Interviewer: The target is a winged helix-turn-helix transcriptional regulator from Hyphomicrobiales: MAGQLNALAHPARLEILRHLSAAGCCCCKDVVETLDLAQSTVSQHLKILVAAGLVRYAPDRQRSRYEIDRRAVANLARSVTGFLDGCCAGGPCGSP

The starting binder is a nanobody: QVQLQESGGGSVQPGGSLTLSCAASGYTSDIFAYGWFRQAPGKENEGVAAIVVTNGSTTYADSVKGRFTISRDNAKDTVYLRMNSLKPEDTAIYYCASDDLDGGEDGGFDYWGQGTQVTVSS

A model of the two together, with the target as the first chain:
């Protein structure tokens, strides 16, 4: 959980996930054209997301393809919600 | 610089098995992922399998799923491709390649081996 949240703690990585979610699978160049960032910067962000298990990585001829891991993202969402709900579940002391 | 050397290629009958090895040397600390690719005569290069170094996740081309397994020895800079249930269609030159953390200029695999021949024929 914490490693995946750390991977999301960057505006560019959030926007990359939004783009991948809408587009399906993309190569690095498709993402670069959308985000107005250098290709090396986008590639580094994508690899951070892959290392955290939020994006899948596949070979495609001589290129790399990236695809959002929807199950992993859904599992993270559930874990975060459950953790935060648990933090908020305590009632006032001695109250009904 | 990274240097990749494939080995383990050869000839095998249909239904046979081979295991390819890829030894990495040089500046290997920045490698993000390894991939296996293949090229049959007169055909385009095809991605076969990849393994991500940091988390060990693997991916496969649909044509080899369930038959091929990519793995990596954590103590060595060596990647393997175990190929089972080989078919004549698997005949190709197999290349090992690496993708660096820097992402390279193309956002693809930056370093390539010289290839090893796999031939599947009766």
């Amino acid at each position: 959980m914490a490693g995946q949240l750390n991977a999301l703690a960057h505006p560019a990585r959030l926007e990359i996930l939004r783009h991948l979610s809408a587009a399906g699978c993309c190569c690095c160049k498709d993402v670069v054209e959308t985000l107005d960032l250098a290709q090396s910067t986008v590639s580094q962000h994508l690899k951070i997301l892959v290392a955290a298990g939020l994006v899948r990585y596949a070979p495609d001829r001589q290129r790399s393809r990236y695809e959002i891991d929807r199950r992993a993202v859904a599992n993270l969402a559930r874990s975060v919600t459950g953790f935060l709900d648990g933090c908020c579940a305590g009632g006032p002391c001695g109250s009904p | 610089q990274v240097q990749l050397q494939e080995s383990g290629g050869g000839s095998v009958q249909p239904g046979g098995s081979l295991t390819l090895s890829c030894a990495a040397s040089g500046y290997t600390s920045d490698i993000f992922a390894y991939g296996w690719f293949r090229q049959a005569p007169g055909k385009e290069n095809e991605g076969v399998a990849a393994i991500v170094v940091t988390n060990g996740s693997t991916t496969y081309a649909d044509s080899v799923k369930g038959r091929f397994t990519i793995s990596r020895d954590n103590a060595k800079d060596t990647v393997y491709l175990r190929m089972n249930s080989l078919k004549p269609e698997d005949t190709a030159i197999y290349y090992c390649a690496s993708d660096d953390l820097d992402g390279g200029e193309d956002g693809g695999f930056d370093y390539w081996g010289q290839g090893t021949q796999v031939t599947v024929s009766s």

How does it sit?

Designer: Every structure and outcome here is computed, and none has been checked by experiment. Numbering is sequential along each chain, with no antibody scheme. The binder's F32, A33, A50, V52 and F109 surround Y57, on a target strand. Its D99, in CDR3, forms a salt bridge with K47 on a target helix, while framework residues meet the target's P59 to Q62 loop. This design is the first incumbent, the best so far.

Interviewer: Binder V52 rests against target V50 and Y57, and D100's backbone hydrogen-bonds to target K47. Do V52A and D100E give a firmer hold?

Designer: No, a far weaker one is predicted, with no reliable pose. Alanine may leave a hydrophobic gap, though the swaps can't be separated.

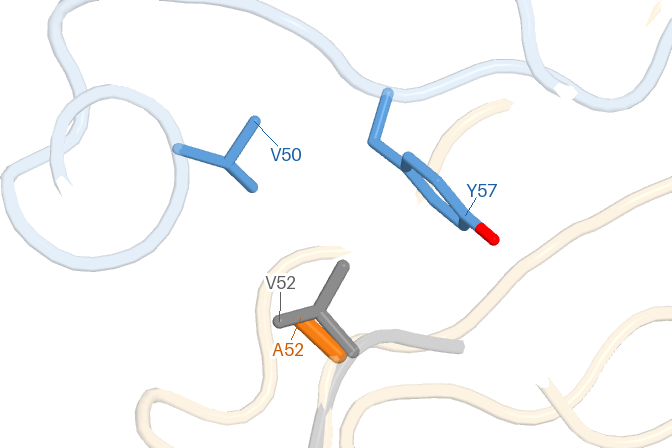
V52A beside target V50 and Y57, with old side chains gray, new ones orange and target residues blue. These views use one predicted model apiece and draw its polar contacts as dashes; some don't hold up in repeat predictions, and the text doesn't count them.

Interviewer: Next come T54I, T59Y and G107Q. T54 grazes target A51, T59 meets target A58 and hydrogen-bonds to Y57's backbone, and G107 brushes target Q39 and S64. Claim: binding stays about equal. True or false?

Designer: False; predicted binding is better, and this becomes the incumbent. I54 nestles against target A51, and Y59 gives up the hydrogen bond but covers target A58 and P59. Q107 reaches target C28 and Q39 and pairs backbones with S64. Together, the larger side chains probably fill unused space.

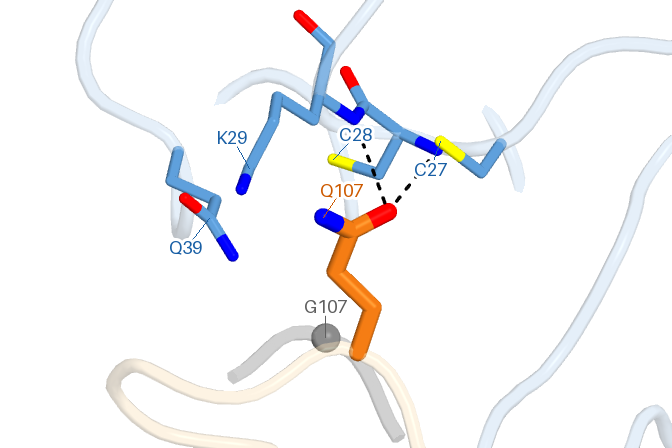
G107Q near target C28, K29 and Q39.

Interviewer: Evaluate D99Y with G104H. Besides its salt bridge, D99 hydrogen-bonds to target Y57 and S64; G104 has no lasting contact.

Designer: Predicted affinity decreases. Y99 lies against target K47 and Y57 without those bonds, H104 finds no steady partner, and the pose shifts. New contacts elsewhere in CDR3 apparently can't replace the acid.

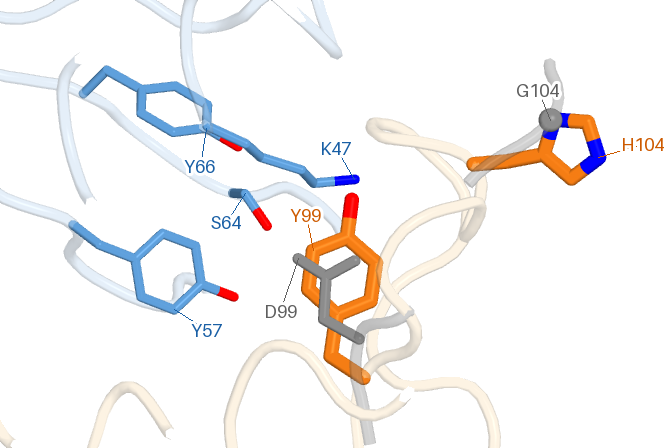
D99Y and G104H, with target K47, Y57 and S64.

Interviewer: I54 touches target A51, while F109 lies on target Y57 and P59 and pairs backbones with Q62. I'm curious whether I54T and F109I bind more firmly.

Designer: No, less firmly in the prediction. T54 scarcely reaches target A51, and I109 keeps its backbone bond but leaves target Y57 and P59. Nonpolar contact lost without compensation may explain it.

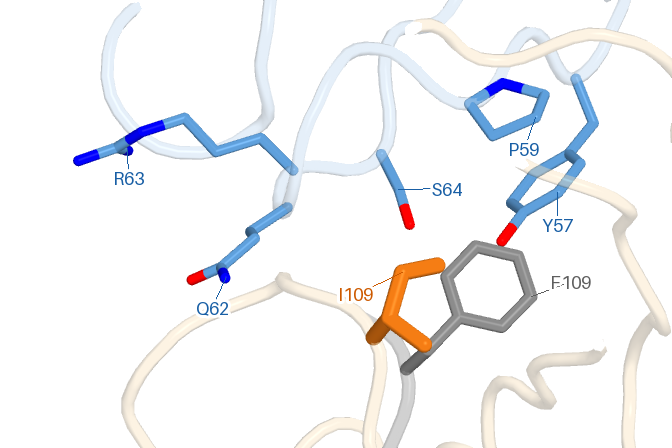
F109I near target Y57, P59 and Q62.

Interviewer: Q107 contacts target C28, Q39 and S64; G108 skims target Q62 to S64. Claim: Q107L with G108H matches the incumbent.

Designer: True, the two are predicted to bind about equally, so the incumbent stays. L107 loses target Q39 but keeps C28 and the S64 backbone bond, while H108 leans on target R63. Loss and gain may cancel.

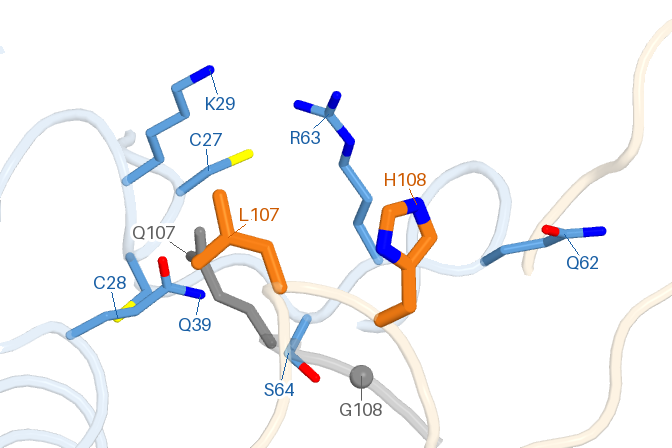
Q107L and G108H near target C28, Q39 and R63.

Interviewer: F32 sits against target K47, V50 and Y57, and A33 against that same tyrosine. Evaluate F32L with A33S.

Designer: Predicted affinity falls steeply, and no dependable pose emerges. Removing a ring and adding a hydroxyl probably disturbs the nonpolar cluster around target Y57.

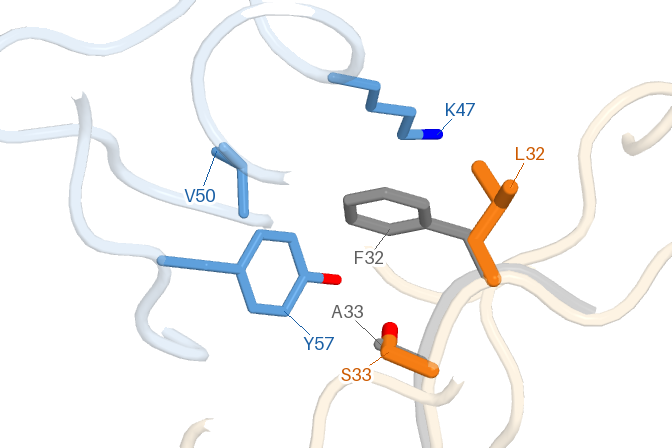
F32L and A33S overlaid on the incumbent's pose, with target K47, V50 and Y57.

Interviewer: N55 hydrogen-bonds to the backbone of target V50 and A51, and Y59 covers target A58 and P59. Do N55T and Y59F tighten the hold?

Designer: No, the predicted hold is looser. F59 keeps tyrosine's contacts, but T55 merely touches target A51. The missing hydrogen bonds are the likelier cause.

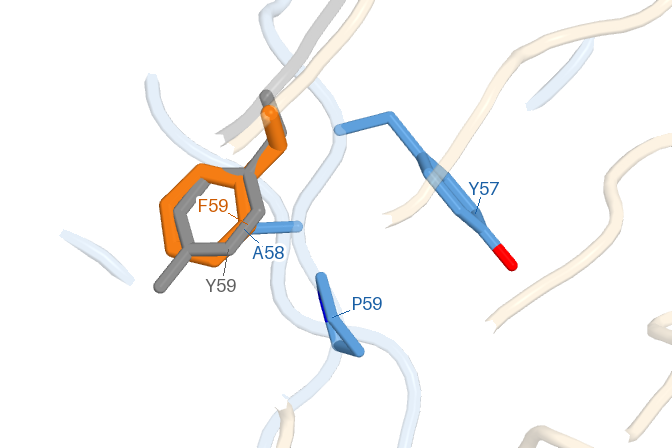
Y59F beside target A58 and P59.

Interviewer: Y59M and F109L replace the two rings flanking target P59. True or false: binding is about the same?

Designer: False; the design is predicted to bind worse. M59 meets target R56 and A58, while L109 keeps its backbone bond and trades target Y57 for R63. Both leave the proline, which often packs well against aromatic rings, and that may be the cost.

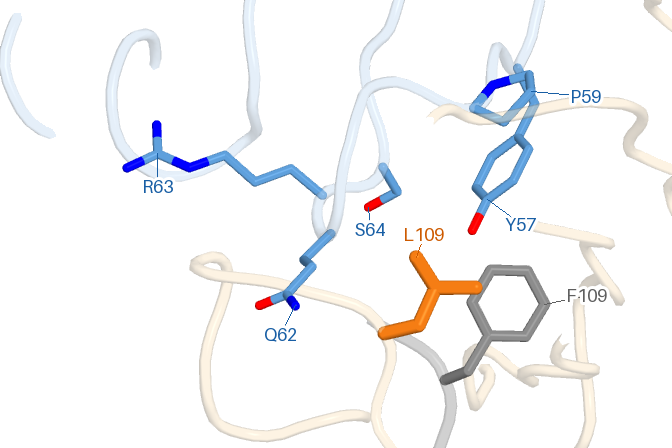
F109L near target Y57, P59 and R63.

Interviewer: Evaluate F32E with Y59M, replacing the rings on target K47, V50 and Y57 and on target A58 and P59.

Designer: Computed affinity drops sharply, with no trustworthy pose. Y59M appeared in a milder loss, so I suspect the charge placed beside nonpolar target V50.

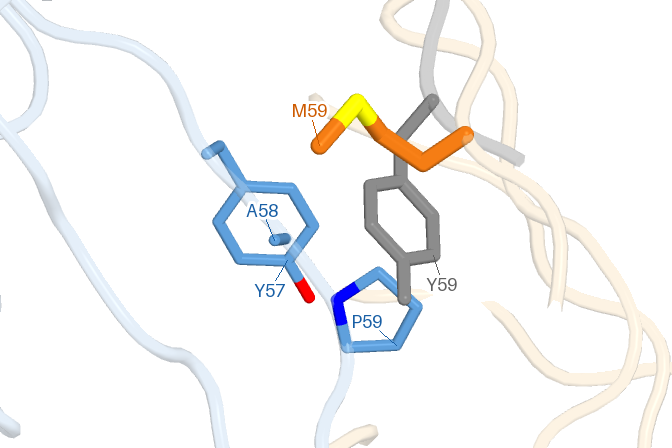
Y59M near target Y57, A58 and P59.

Interviewer: F32 lies in that cluster, L101 just brushes target Q44 and K47, and G108 skims target Q62 to S64. Is the target held more firmly with F32R, L101W and G108Q?

Designer: No, far less firmly by prediction, and the placement is uncertain. Arginine could be repelled by target K47, but three simultaneous swaps obscure the cause.

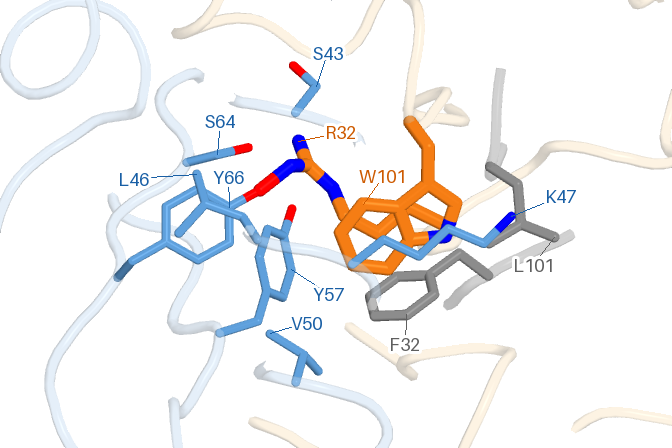
F32R and L101W near target K47, V50 and Y57.

Interviewer: D99 pairs with target K47, and E105's backbone hydrogen-bonds to target Q39. Claim: D99N with E105T leaves binding about level.

Designer: False; predicted binding is far worse, without a credible pose. Asparagine keeps aspartate's shape but lacks its charge, suggesting the salt bridge matters, though E105T may contribute.

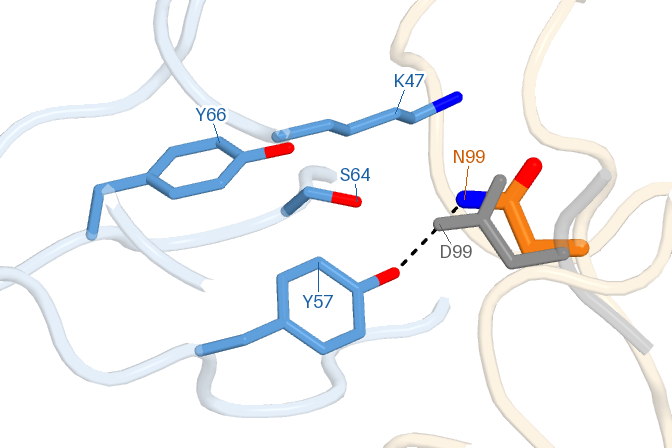
D99N among target K47, Y57 and S64.

Interviewer: Evaluate N55G with G108R. N55 bonds to the backbone of target V50 and A51; G108 lies lightly along target Q62 to S64.

Designer: Modelled affinity decreases. G55 makes no lasting contact, and I54 comes off target A51. R108 hydrogen-bonds to target Q62 but presses against the likewise positive R63. Both lost bonds and repulsion could hurt.

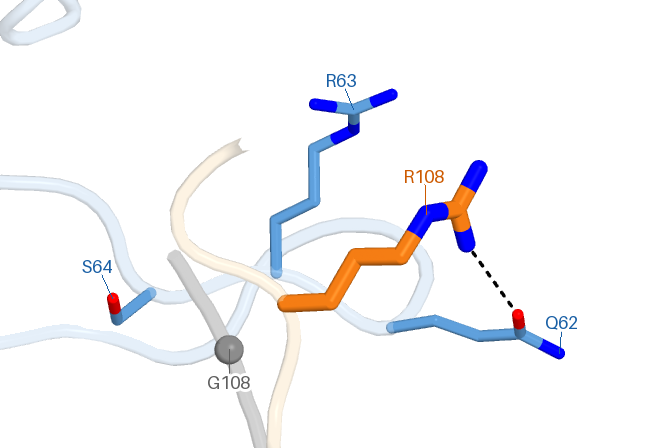
G108R beside target Q62, R63 and S64.

Interviewer: F32Y adds a hydroxyl to the ring on target K47, V50 and Y57, and D100N changes a residue whose backbone bonds to that lysine. Does the hold improve?

Designer: No, it is predicted to be much weaker, with no convincing pose. The hydroxyl may fit poorly in the cluster, though its effect isn't isolated.

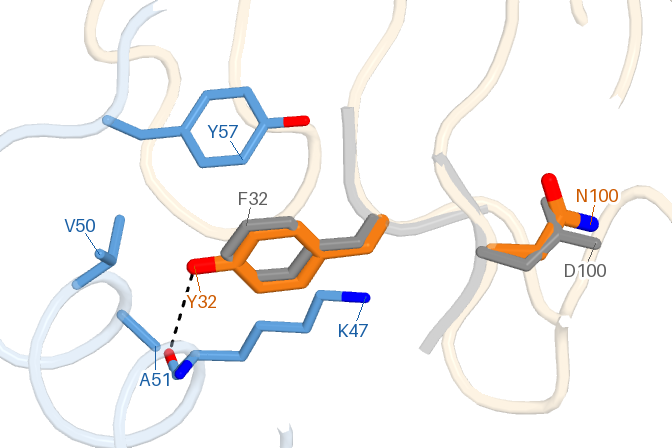
F32Y and D100N near target K47, V50 and Y57.

Interviewer: D100 has that backbone bond, and L101 hardly reaches target Q44 and K47. Claim: D100L with L101W binds like the incumbent.

Designer: False; it is predicted to bind better and takes over. L100 keeps the bond, which needs no particular side chain. W101 settles onto target K47 and I48, where its broad ring plausibly covers nonpolar helix surface that leucine missed.

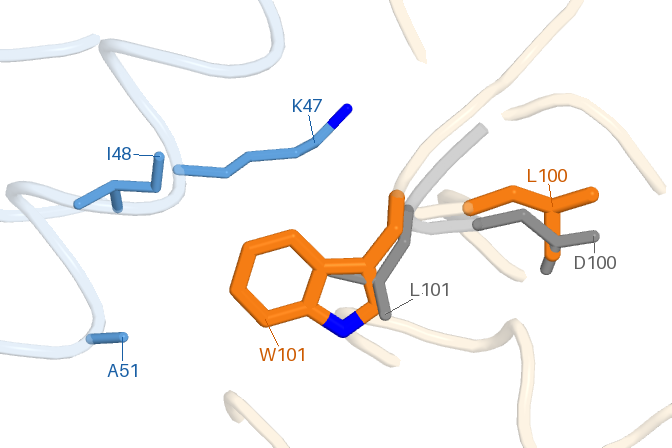
L101W and D100L by target K47, I48 and A51.

Interviewer: Evaluate F32L, N55T and D99S. The old residues supply the ring on target V50, the bonds to the backbone of target V50 and A51, and the salt bridge to target K47.

Designer: Predicted affinity plunges, and no pose is reliable. Three apparent anchors change at once, so none can be singled out.

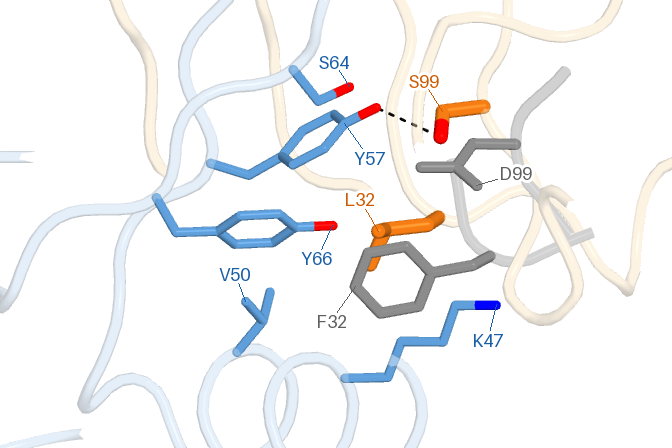
D99S and F32L near target K47, V50 and Y57.

Interviewer: F32 and D99 both touch target K47 and Y57. I'm curious whether F32Y with D99E holds more firmly.

Designer: No, much less firmly in the prediction. Y32 and E99 keep the old contacts, salt bridge included, but binder Q107 and F109 lose their backbone bonds to target S64 and Q62. CDR3 may be nudged out of line, though the contacts hardly explain so large a drop.

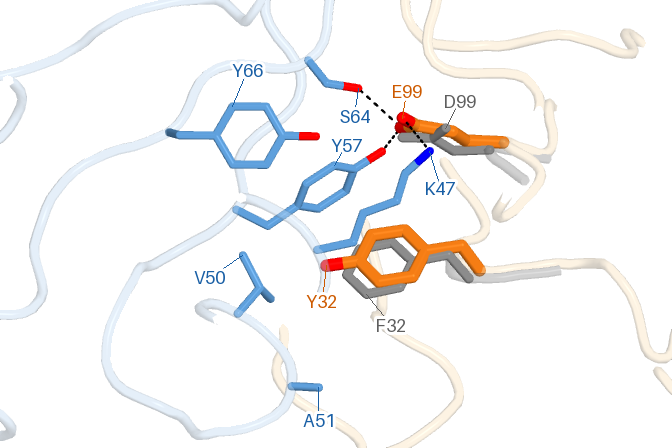
D99E and F32Y with target K47, Y57 and S64.

Interviewer: F32 sits in its cluster, while the backbones of L100 and E105 bond to target K47 and Q39 respectively. True or false: F32N, L100W and E105I leave binding about equal?

Designer: False; computed binding is far worse, and the pose is unresolved. Small, polar asparagine probably can't replace the ring, though the CDR3 swaps may also matter.

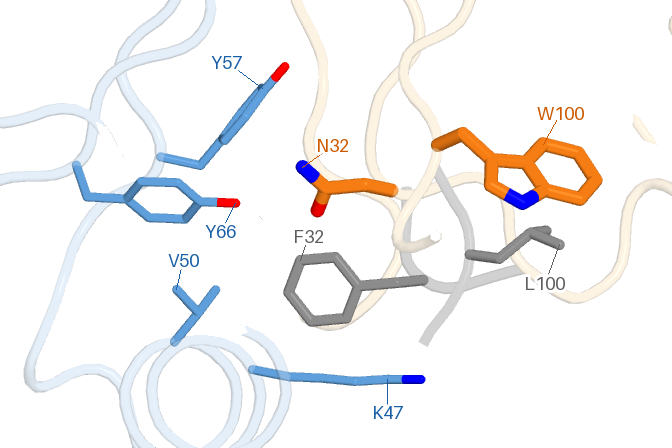
F32N and L100W near target K47, V50 and Y57.

Interviewer: Evaluate F32M with D106W. F32 contacts target K47, V50 and Y57, while D106 now only grazes target Q39 and S43.

Designer: Predicted affinity decreases greatly, with no secure pose. Methionine is nonpolar but lacks a flat face, and tryptophan may crowd the site; either could be responsible.

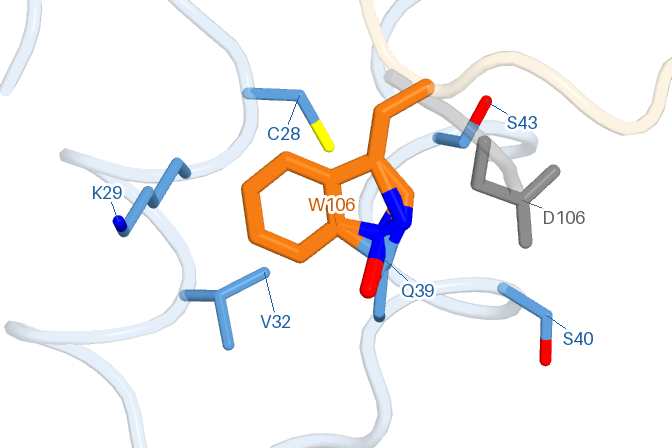
D106W near target Q39, S40 and S43.

Interviewer: D99 bonds to target K47, Y57 and S64. F109 lies on target Y57 and P59 and pairs backbones with Q62. Do D99E and F109I give a firmer hold?

Designer: Yes, a firmer one is predicted, making this the incumbent. E99 keeps all of aspartate's bonds. I109 now pairs backbones with target D60 and R61, G108 takes over target Q62, and W101 also reaches target A51, although L100 loses its backbone bond. Each swap appeared earlier in a losing design, so the gain probably depends on context, with CDR3 realigning along the target's loop.

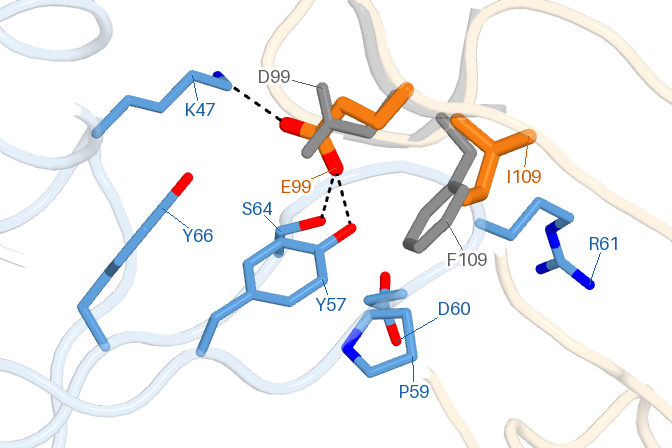
D99E and F109I with target K47, Y57, D60 and R61.

Interviewer: Which design is best overall, and what does this target want?

Designer: That last one, carrying T54I, T59Y, D99E, D100L, L101W, G107Q and F109I: QVQLQESGGGSVQPGGSLTLSCAASGYTSDIFAYGWFRQAPGKENEGVAAIVVINGSTYYADSVKGRFTISRDNAKDTVYLRMNSLKPEDTAIYYCASELWDGGEDQGIDYWGQGTQVTVSS

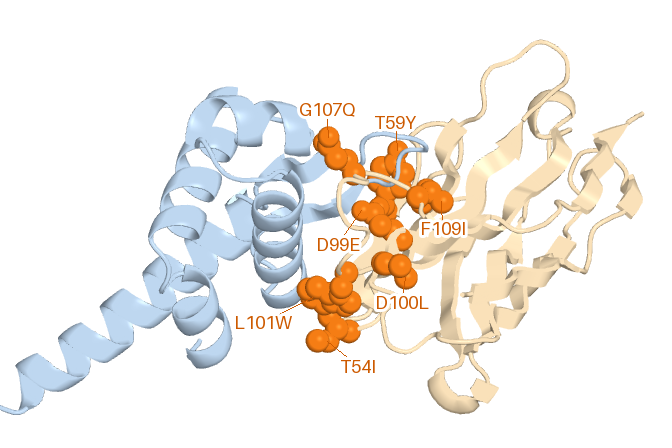
The final complex, target pale blue and binder pale orange, with side chains differing from the start as orange spheres.

Designer: It is predicted to bind far better than the start, with moderate confidence in its interface. The predictions favor a nonpolar cluster around target Y57 and V50, built from binder F32, A33, A50 and V52, beside an acid at binder 99 for target K47. They favor N55 bonding to the target helix's backbone, I54 and W101 covering that helix, and an aromatic ring at binder 59 over target P59. Binder 107 to 109 contribute largely through backbone pairing with the target's loop, with glutamine or leucine at 107 reaching target C28.

The predictions argue against neutralizing binder 99, shortening N55, placing positive charge beside target R63 and, above all, replacing F32, since every design that changes it fares far worse. Swaps always come in groups here, so each preference remains an inference.